Biochemist: What are the two sequences?

Structural biologist: The target is an ATP-binding protein from Croceicoccus: MPSRSDPFIRVPANLEAVRDLAAWAQGACSDAGVADDIALELELALVEAATNIVVHAMPGDGNADAVGEITCTAHFTADAVRFTLNDDGAPAPAGTFTTATTPADPLAETGRGMAILQLCIDELEYSRANGRNRLELRRRLPAR

The starting minibinder is: DEIIEEIENALREIEDIVDSGDDSASSEEILELAREFLRLLEEARRRSPAYAPLRNYGIQPLRELLYRYIRQ

Computed backbone of the complex, before any changes:
Amino acid sequence: MPSRSDPFIRVPANLEAVRDLAAWAQGACSDAGVADDIALELELALVEAATNIVVHAMPGDGNADAVGEITCTAHFTADAVRFTLNDDGAPAPAGTFTTATTPADPLAETGRGMAILQLCIDELEYSRANGRNRLELRRRLPAR
Amino acid sequence: DEIIEEIENALREIEDIVDSGDDSASSEEILELAREFLRLLEEARRRSPAYAPLRNYGIQPLRELLYRYIRQ
Repeated sequence: MPSRSDPFIRVPANLEAVRDLAAWAQGACSDAGVADDIALELELALVEAATNIVVHAMPGDGNADAVGEITCTAHFTADAVRFTLNDDGAPAPAGTFTTATTPADPLAETGRGMAILQLCIDELEYSRANGRNRLELRRRLPAR
Repeated sequence: DEIIEEIENALREIEDIVDSGDDSASSEEILELAREFLRLLEEARRRSPAYAPLRNYGIQPLRELLYRYIRQ
């Protein structure tokens, strides 16, 4: 299996383009031999992560015509997958990508996507450096 | 067939929760129901090649329900 370049996509940071990311992820999972049920869970997690980036990391109203971009790389090994999302938007608010069960706003309805994301992946890691956000989603896979 | 009825019941349970708009079911419960539905689809496929179309078409309705659940 040629694996010198990991699958990669670049999409505009808007909610419409998040669906292109989802379709790309399904293709990447299919090419890697990931079972359909796991691929759906990874899609759900990735869509929620990207949606949060669009909602939280993009500038409020500064340059509405200069739509930022989200990039994603997928890296598959025999027993795991890692999706790495990058964007150059504002830093994510504290707690956005935490596993805490008590969000800062307990009004509930806004927590469904993050709850699903956290149930679909094993590890979530957010970092920021050089004006860029990096979000890694990792999940163990059955042997392929 | 019994496996077909189980598949239909599993999807209906998810649909009922989503359509009710009731937040009494947790996200963990919804995802566990989804996983059970998917397990049943794969089990049906293993039992007979005649059930392969169920797997091919069963995931899309589930996907649509889950996205509706998340967006509520």

The structures and binding effects are all predictions, so they may be mistaken.

Biochemist: What does the site look like?

Structural biologist: It is helical. One stretch of the target mixes acidic Asp36, Asp37, Glu41, Glu43 and Glu48 with hydrophobic Leu40, Leu44 and Val47. Another offers Arg112, Gly113, Ile116, Leu119 and Cys120. The binder meets them with its second and third helices.

Biochemist: What does the first swap, R55M, do?

Structural biologist: The modelled interface deteriorates sharply. Arg55, in the binder's third helix, forms a salt bridge with target Asp36. Methionine cannot, but the variant has no reliable placement, so the cause is uncertain.

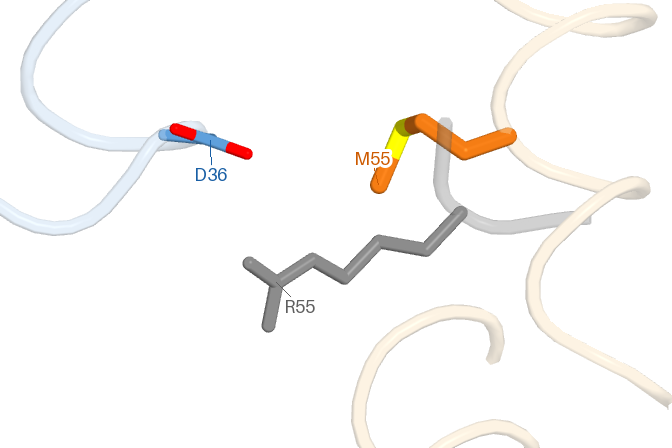
R55M laid onto the earlier pose near target Asp36, with the old side chain gray, the new one orange and target residues blue. These views use one predicted model apiece and draw its polar contacts as dashes; only those that persist from model to model count as bonds in the text.

Biochemist: And R35M, in the second helix?

Structural biologist: The modelled interface deteriorates. Binder Arg35 pairs with target Glu41 and hydrogen-bonds to the backbone of target Leu119. Methionine gives up both and rests against the target's Asp37 and Leu40, probably a poor exchange in such acidic surroundings.

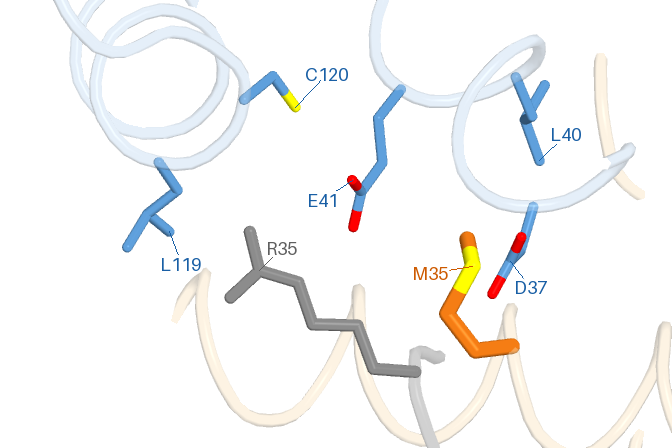
R35M with target Asp37, Leu40, Glu41, Leu119 and Cys120.

Biochemist: What about R55A?

Structural biologist: The modelled interface is essentially unchanged. Alanine makes no lasting contact, so the bridge to target Asp36 appears dispensable. Its loss alone therefore cannot explain the methionine result.

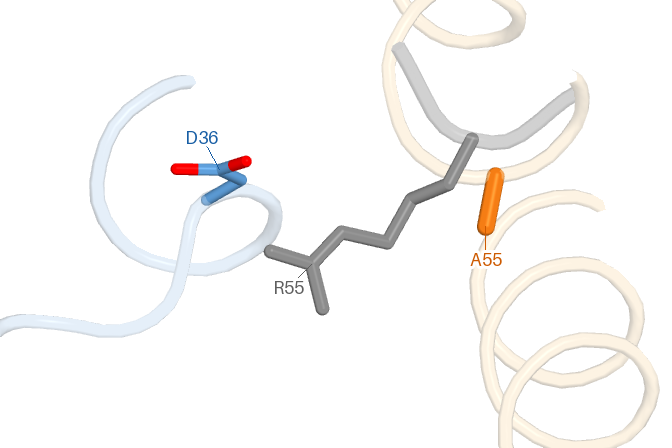
R55A beside target Asp36.

Biochemist: How does R35K fare?

Structural biologist: It leaves the modelled interface about level. Lysine loses the hydrogen bond to target Leu119 but keeps the bridge to target Glu41. Compared with methionine, that suggests positive charge is what matters here. The starting design remains the best so far.

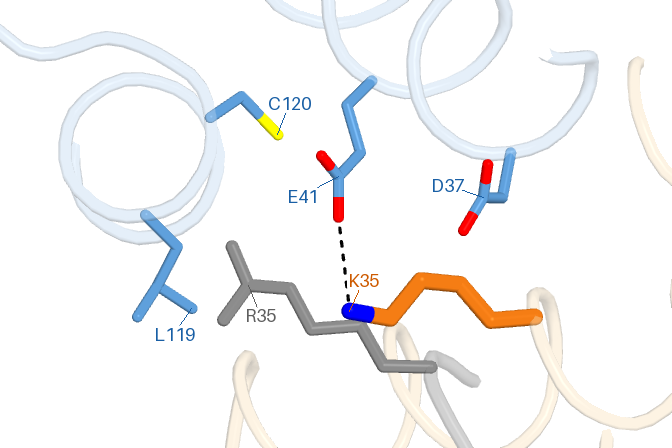
R35K with target Asp37, Glu41, Leu119 and Cys120.

Biochemist: Next come R55Y, L66Q and Y67R together.

Structural biologist: The modelled interface deteriorates badly, with no trustworthy pose. In the starting third helix, Leu66 contacts target Leu44, while Tyr67 covers the target's Leu44 and Val47 and hydrogen-bonds to its Glu43. Polar replacements plausibly suit that greasy patch poorly, but position 55 changes too, so no single swap takes the blame.

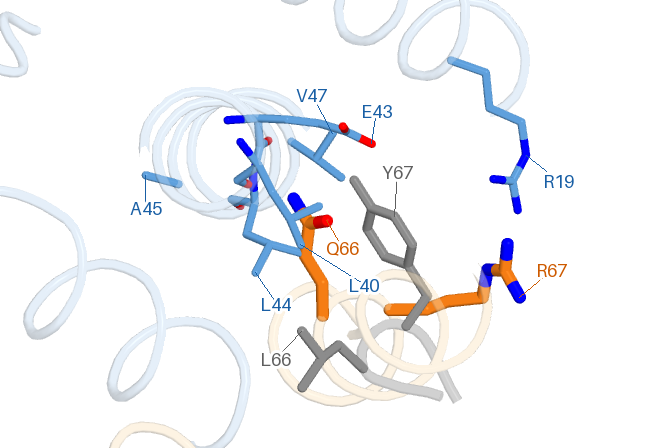
L66Q and Y67R laid onto the earlier pose, with target Arg19, Leu40, Glu43, Leu44, Ala45 and Val47.

Biochemist: And L38N, Y69E and Q72N?

Structural biologist: Here the modelled interface deteriorates steeply, and the binder finds no dependable position. Originally its Leu38 touches target Asp37, while Tyr69 and the terminal Gln72 engage target Arg112. Losing hydrophobic bulk or shortening the glutamine could each matter; this round cannot separate them.

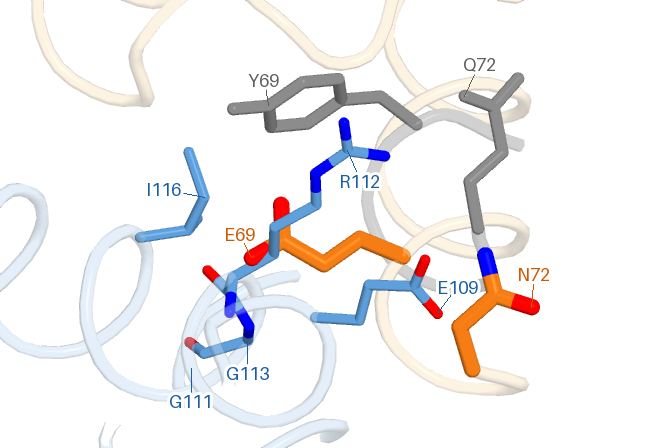
Y69E and Q72N laid onto the earlier pose, with target Glu109, Gly111, Arg112, Gly113 and Ile116.

Biochemist: What happens with D23R, S48D and L66M?

Structural biologist: The modelled interface holds steady. In the binder's loops, position 23 goes from grazing target Arg112 to placing a like charge nearby, and position 48 stays out of contact. Met66 preserves leucine's contact with target Leu44, consistent with a similar hydrophobic side chain serving there.

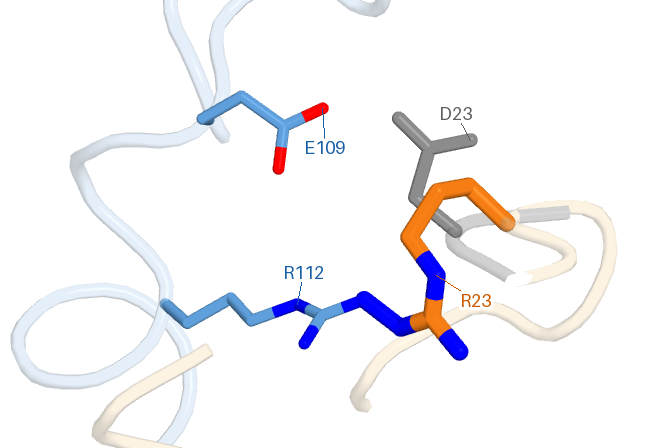
D23R near target Glu109 and Arg112.

Biochemist: Then S27V, R35Y and L38K, all in the second helix?

Structural biologist: A large deterioration of the modelled interface follows, leaving no credible pose. The swaps alter the binder's contacts with target Ile116, Glu41 and Asp37, respectively. Removing the charge at 35 is a reasonable suspect, given R35M, but the others may contribute.

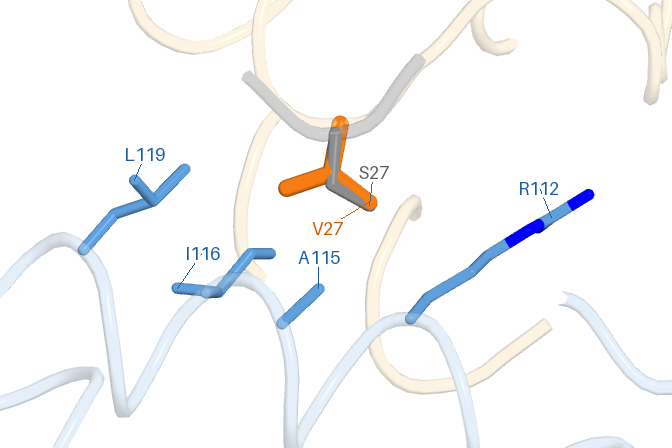
S27V with target Arg112, Ala115, Ile116 and Leu119.

Biochemist: What about L38V alone?

Structural biologist: There is no appreciable change in the modelled interface. Valine still touches target Asp37 and also meets target Asp36, so a smaller hydrophobic residue seems adequate. The starting design stays in place.

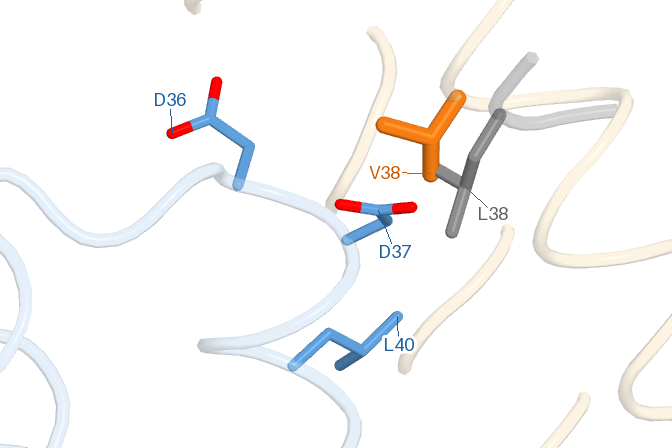
L38V with target Asp36, Asp37 and Leu40.

Biochemist: And I70M, near the end of the third helix?

Structural biologist: The modelled interface improves. Isoleucine contacts the target's Gly113 and Ile116; methionine keeps those and extends to its Leu44 and Glu48. The longer, unbranched side chain probably fills the space between the two target stretches better. Binder Glu64 also gains a salt bridge with target Arg19. This becomes the best design so far.

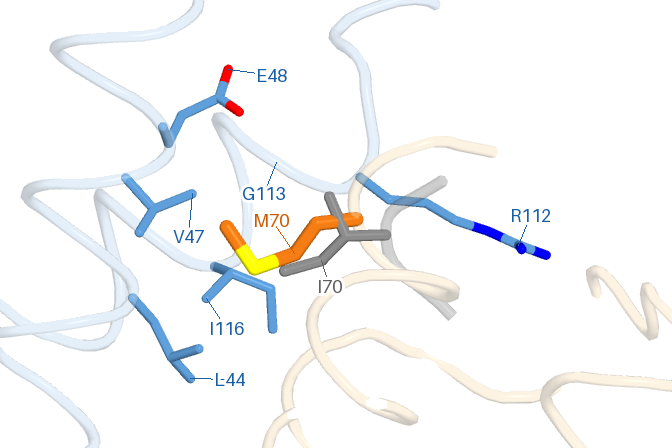
I70M with target Leu44, Val47, Glu48, Arg112, Gly113 and Ile116.

Biochemist: On that background, what does Y67V do?

Structural biologist: It makes the modelled interface deteriorate. Tyrosine lies against the target's Arg19, Leu44 and Val47 and hydrogen-bonds to its Glu43. Valine only brushes Leu44, and the bridge from binder Glu64 disappears too. Hydrophobicity alone seems insufficient without the ring's reach and hydroxyl.

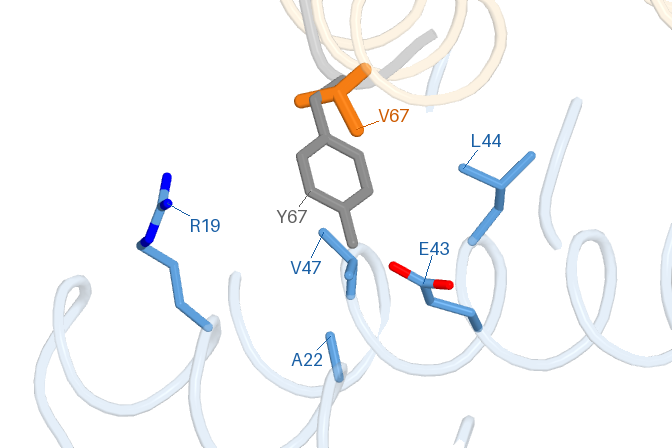
Y67V with target Arg19, Ala22, Glu43, Leu44 and Val47.

Biochemist: And D23R by itself?

Structural biologist: The modelled interface stays much the same. A faint contact with target Arg112 again becomes a meeting of like charges, perhaps tolerated because a loop arginine can turn toward solvent. The swap is not kept.

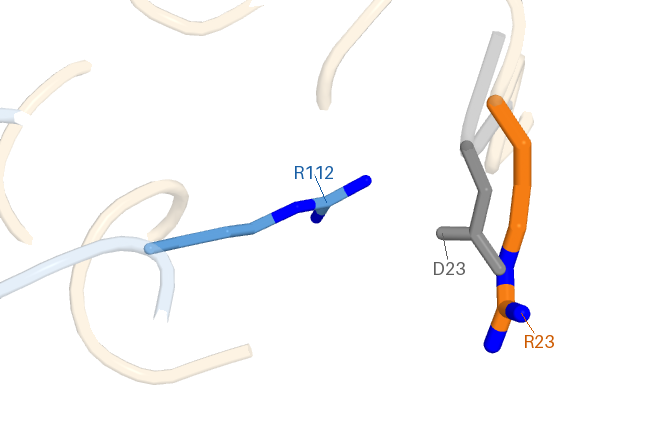
D23R beside target Arg112.

Biochemist: What about R63L, E64M and M70R?

Structural biologist: The modelled interface deteriorates severely, and no convincing pose emerges. The swaps remove the third helix's salt bridges to target Glu43 and Arg19, and put a charge where methionine nestles between target Leu44 and Ile116. Any of these could be costly.

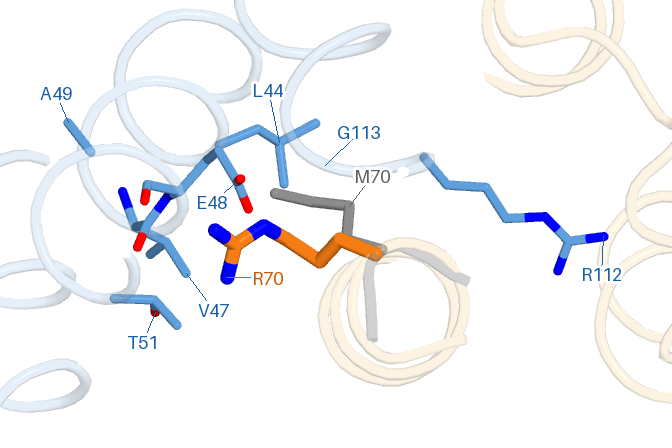
M70R laid onto the earlier pose, with target Leu44, Val47, Glu48, Ala49, Thr51, Arg112 and Gly113.

Biochemist: And S27P, E42N and R45V?

Structural biologist: With these, the modelled interface improves. Pro27, at the start of the second helix where proline is often tolerated, keeps serine's contact with target Ile116 and adds target Ala115. Asn42 hydrogen-bonds to target Asp36, where glutamate has no stable partner. Binder position 45 stays out of contact. The credit cannot be divided, and all three join Met70 in the best design so far.

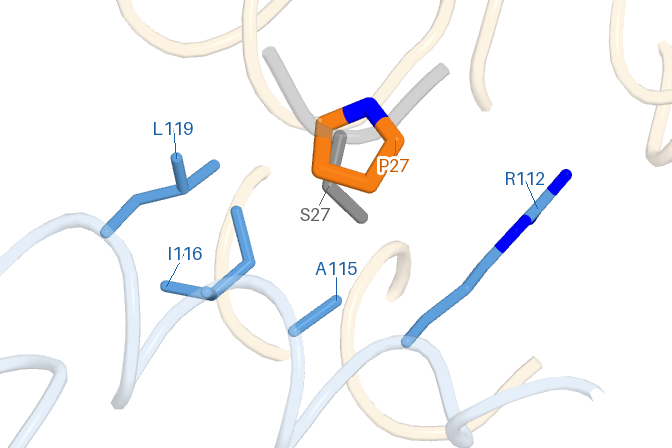
S27P with target Arg112, Ala115, Ile116 and Leu119.

Biochemist: How does R71Y compare with that?

Structural biologist: The modelled interface deteriorates. By now Arg71, at the end of the binder's third helix, forms a salt bridge with target Glu48. Tyrosine offers only a hydrogen bond, probably a weaker match for the carboxylate. The bridge between binder Glu64 and target Arg19 is also lost.

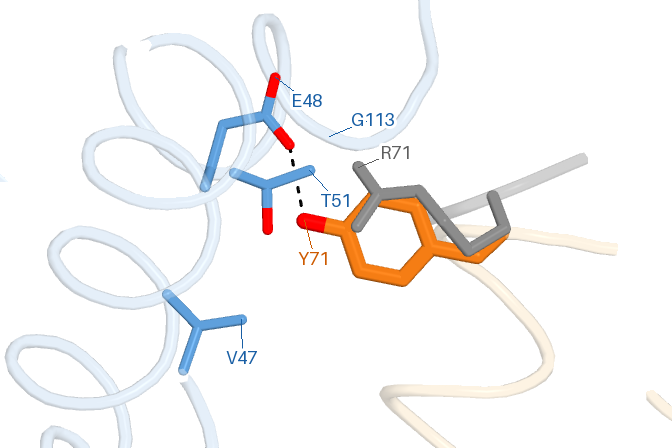
R71Y with target Val47, Glu48, Thr51 and Gly113.

Biochemist: And P27D?

Structural biologist: The deterioration in the modelled interface is large, with no reliable pose to inspect. Proline sits against the target's nonpolar Ala115 and Ile116. Serine is also accommodated there, so the likely trouble is burying a charge.

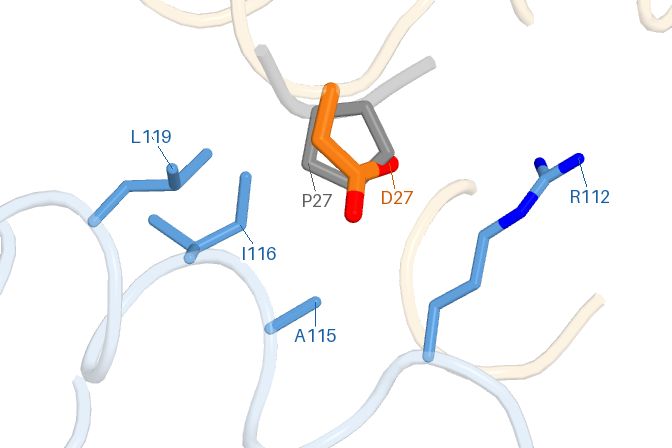
P27D laid onto the earlier pose, with target Arg112, Ala115, Ile116 and Leu119.

Biochemist: What do R12Q, E28K and G58N do?

Structural biologist: They leave the modelled interface roughly where it is. Binder positions 12 and 58, in the first and third helices, have no persistent target contact before or after. Lys28 only skims target Leu119, which glutamate leans against, suggesting that contact matters little. None is kept.

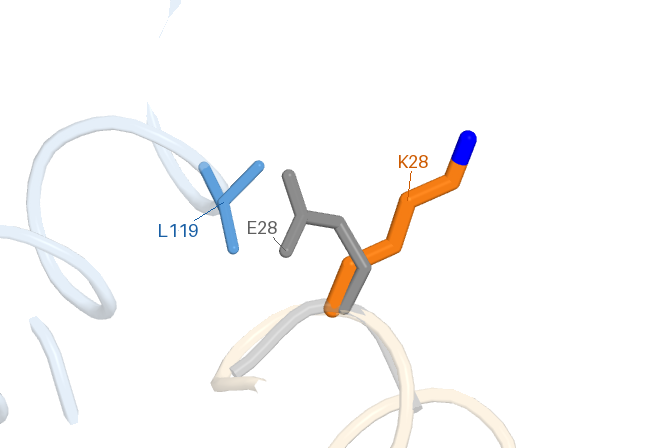
E28K beside target Leu119.

Biochemist: Which design comes out best overall?

Structural biologist: The one carrying S27P, E42N, R45V and I70M. Its modelled interface is confidently placed and greatly improved over the start.

Its sequence is: DEIIEEIENALREIEDIVDSGDDSASPEEILELAREFLRLLNEAVRRSPAYAPLRNYGIQPLRELLYRYMRQ

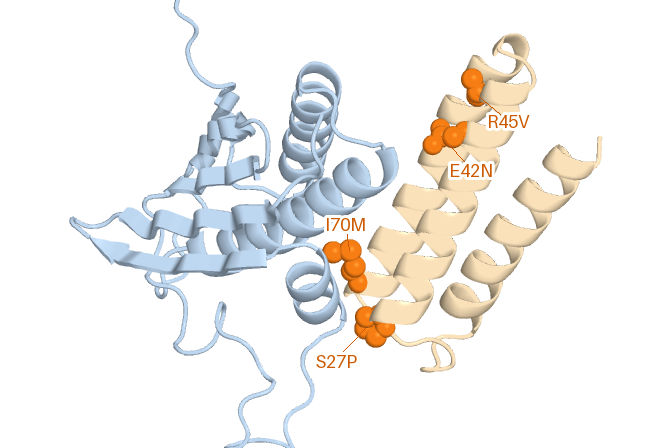
The final complex, with the target pale blue, the binder pale orange and side chains that differ from the start as orange spheres.

Biochemist: So what does this target want from a binder?

Structural biologist: The predictions favor a hydrophobic center with matched charges around it. On the binder, that means a long, flexible methionine at 70 between target Leu44 and Ile116, tyrosine at 67 reaching target Val47 and Glu43, and a small uncharged residue such as proline at 27. Binder Leu31, Leu38 and Leu66 complete the hydrophobic face, though Leu31 is never varied.

They also favor arginine or lysine at binder position 35 facing target Glu41, and arginine at 71 facing target Glu48. Binder Asn42, Arg63 and Glu64 pair with target Asp36, Glu43 and Arg19, while binder Tyr69 and Gln72 meet target Arg112, but their individual worth is untested.

The swaps to avoid, by these predictions, are those that put aspartate at binder position 27, shrink Tyr67, neutralize 35 or 71, or place methionine at 55, even though alanine is tolerated there.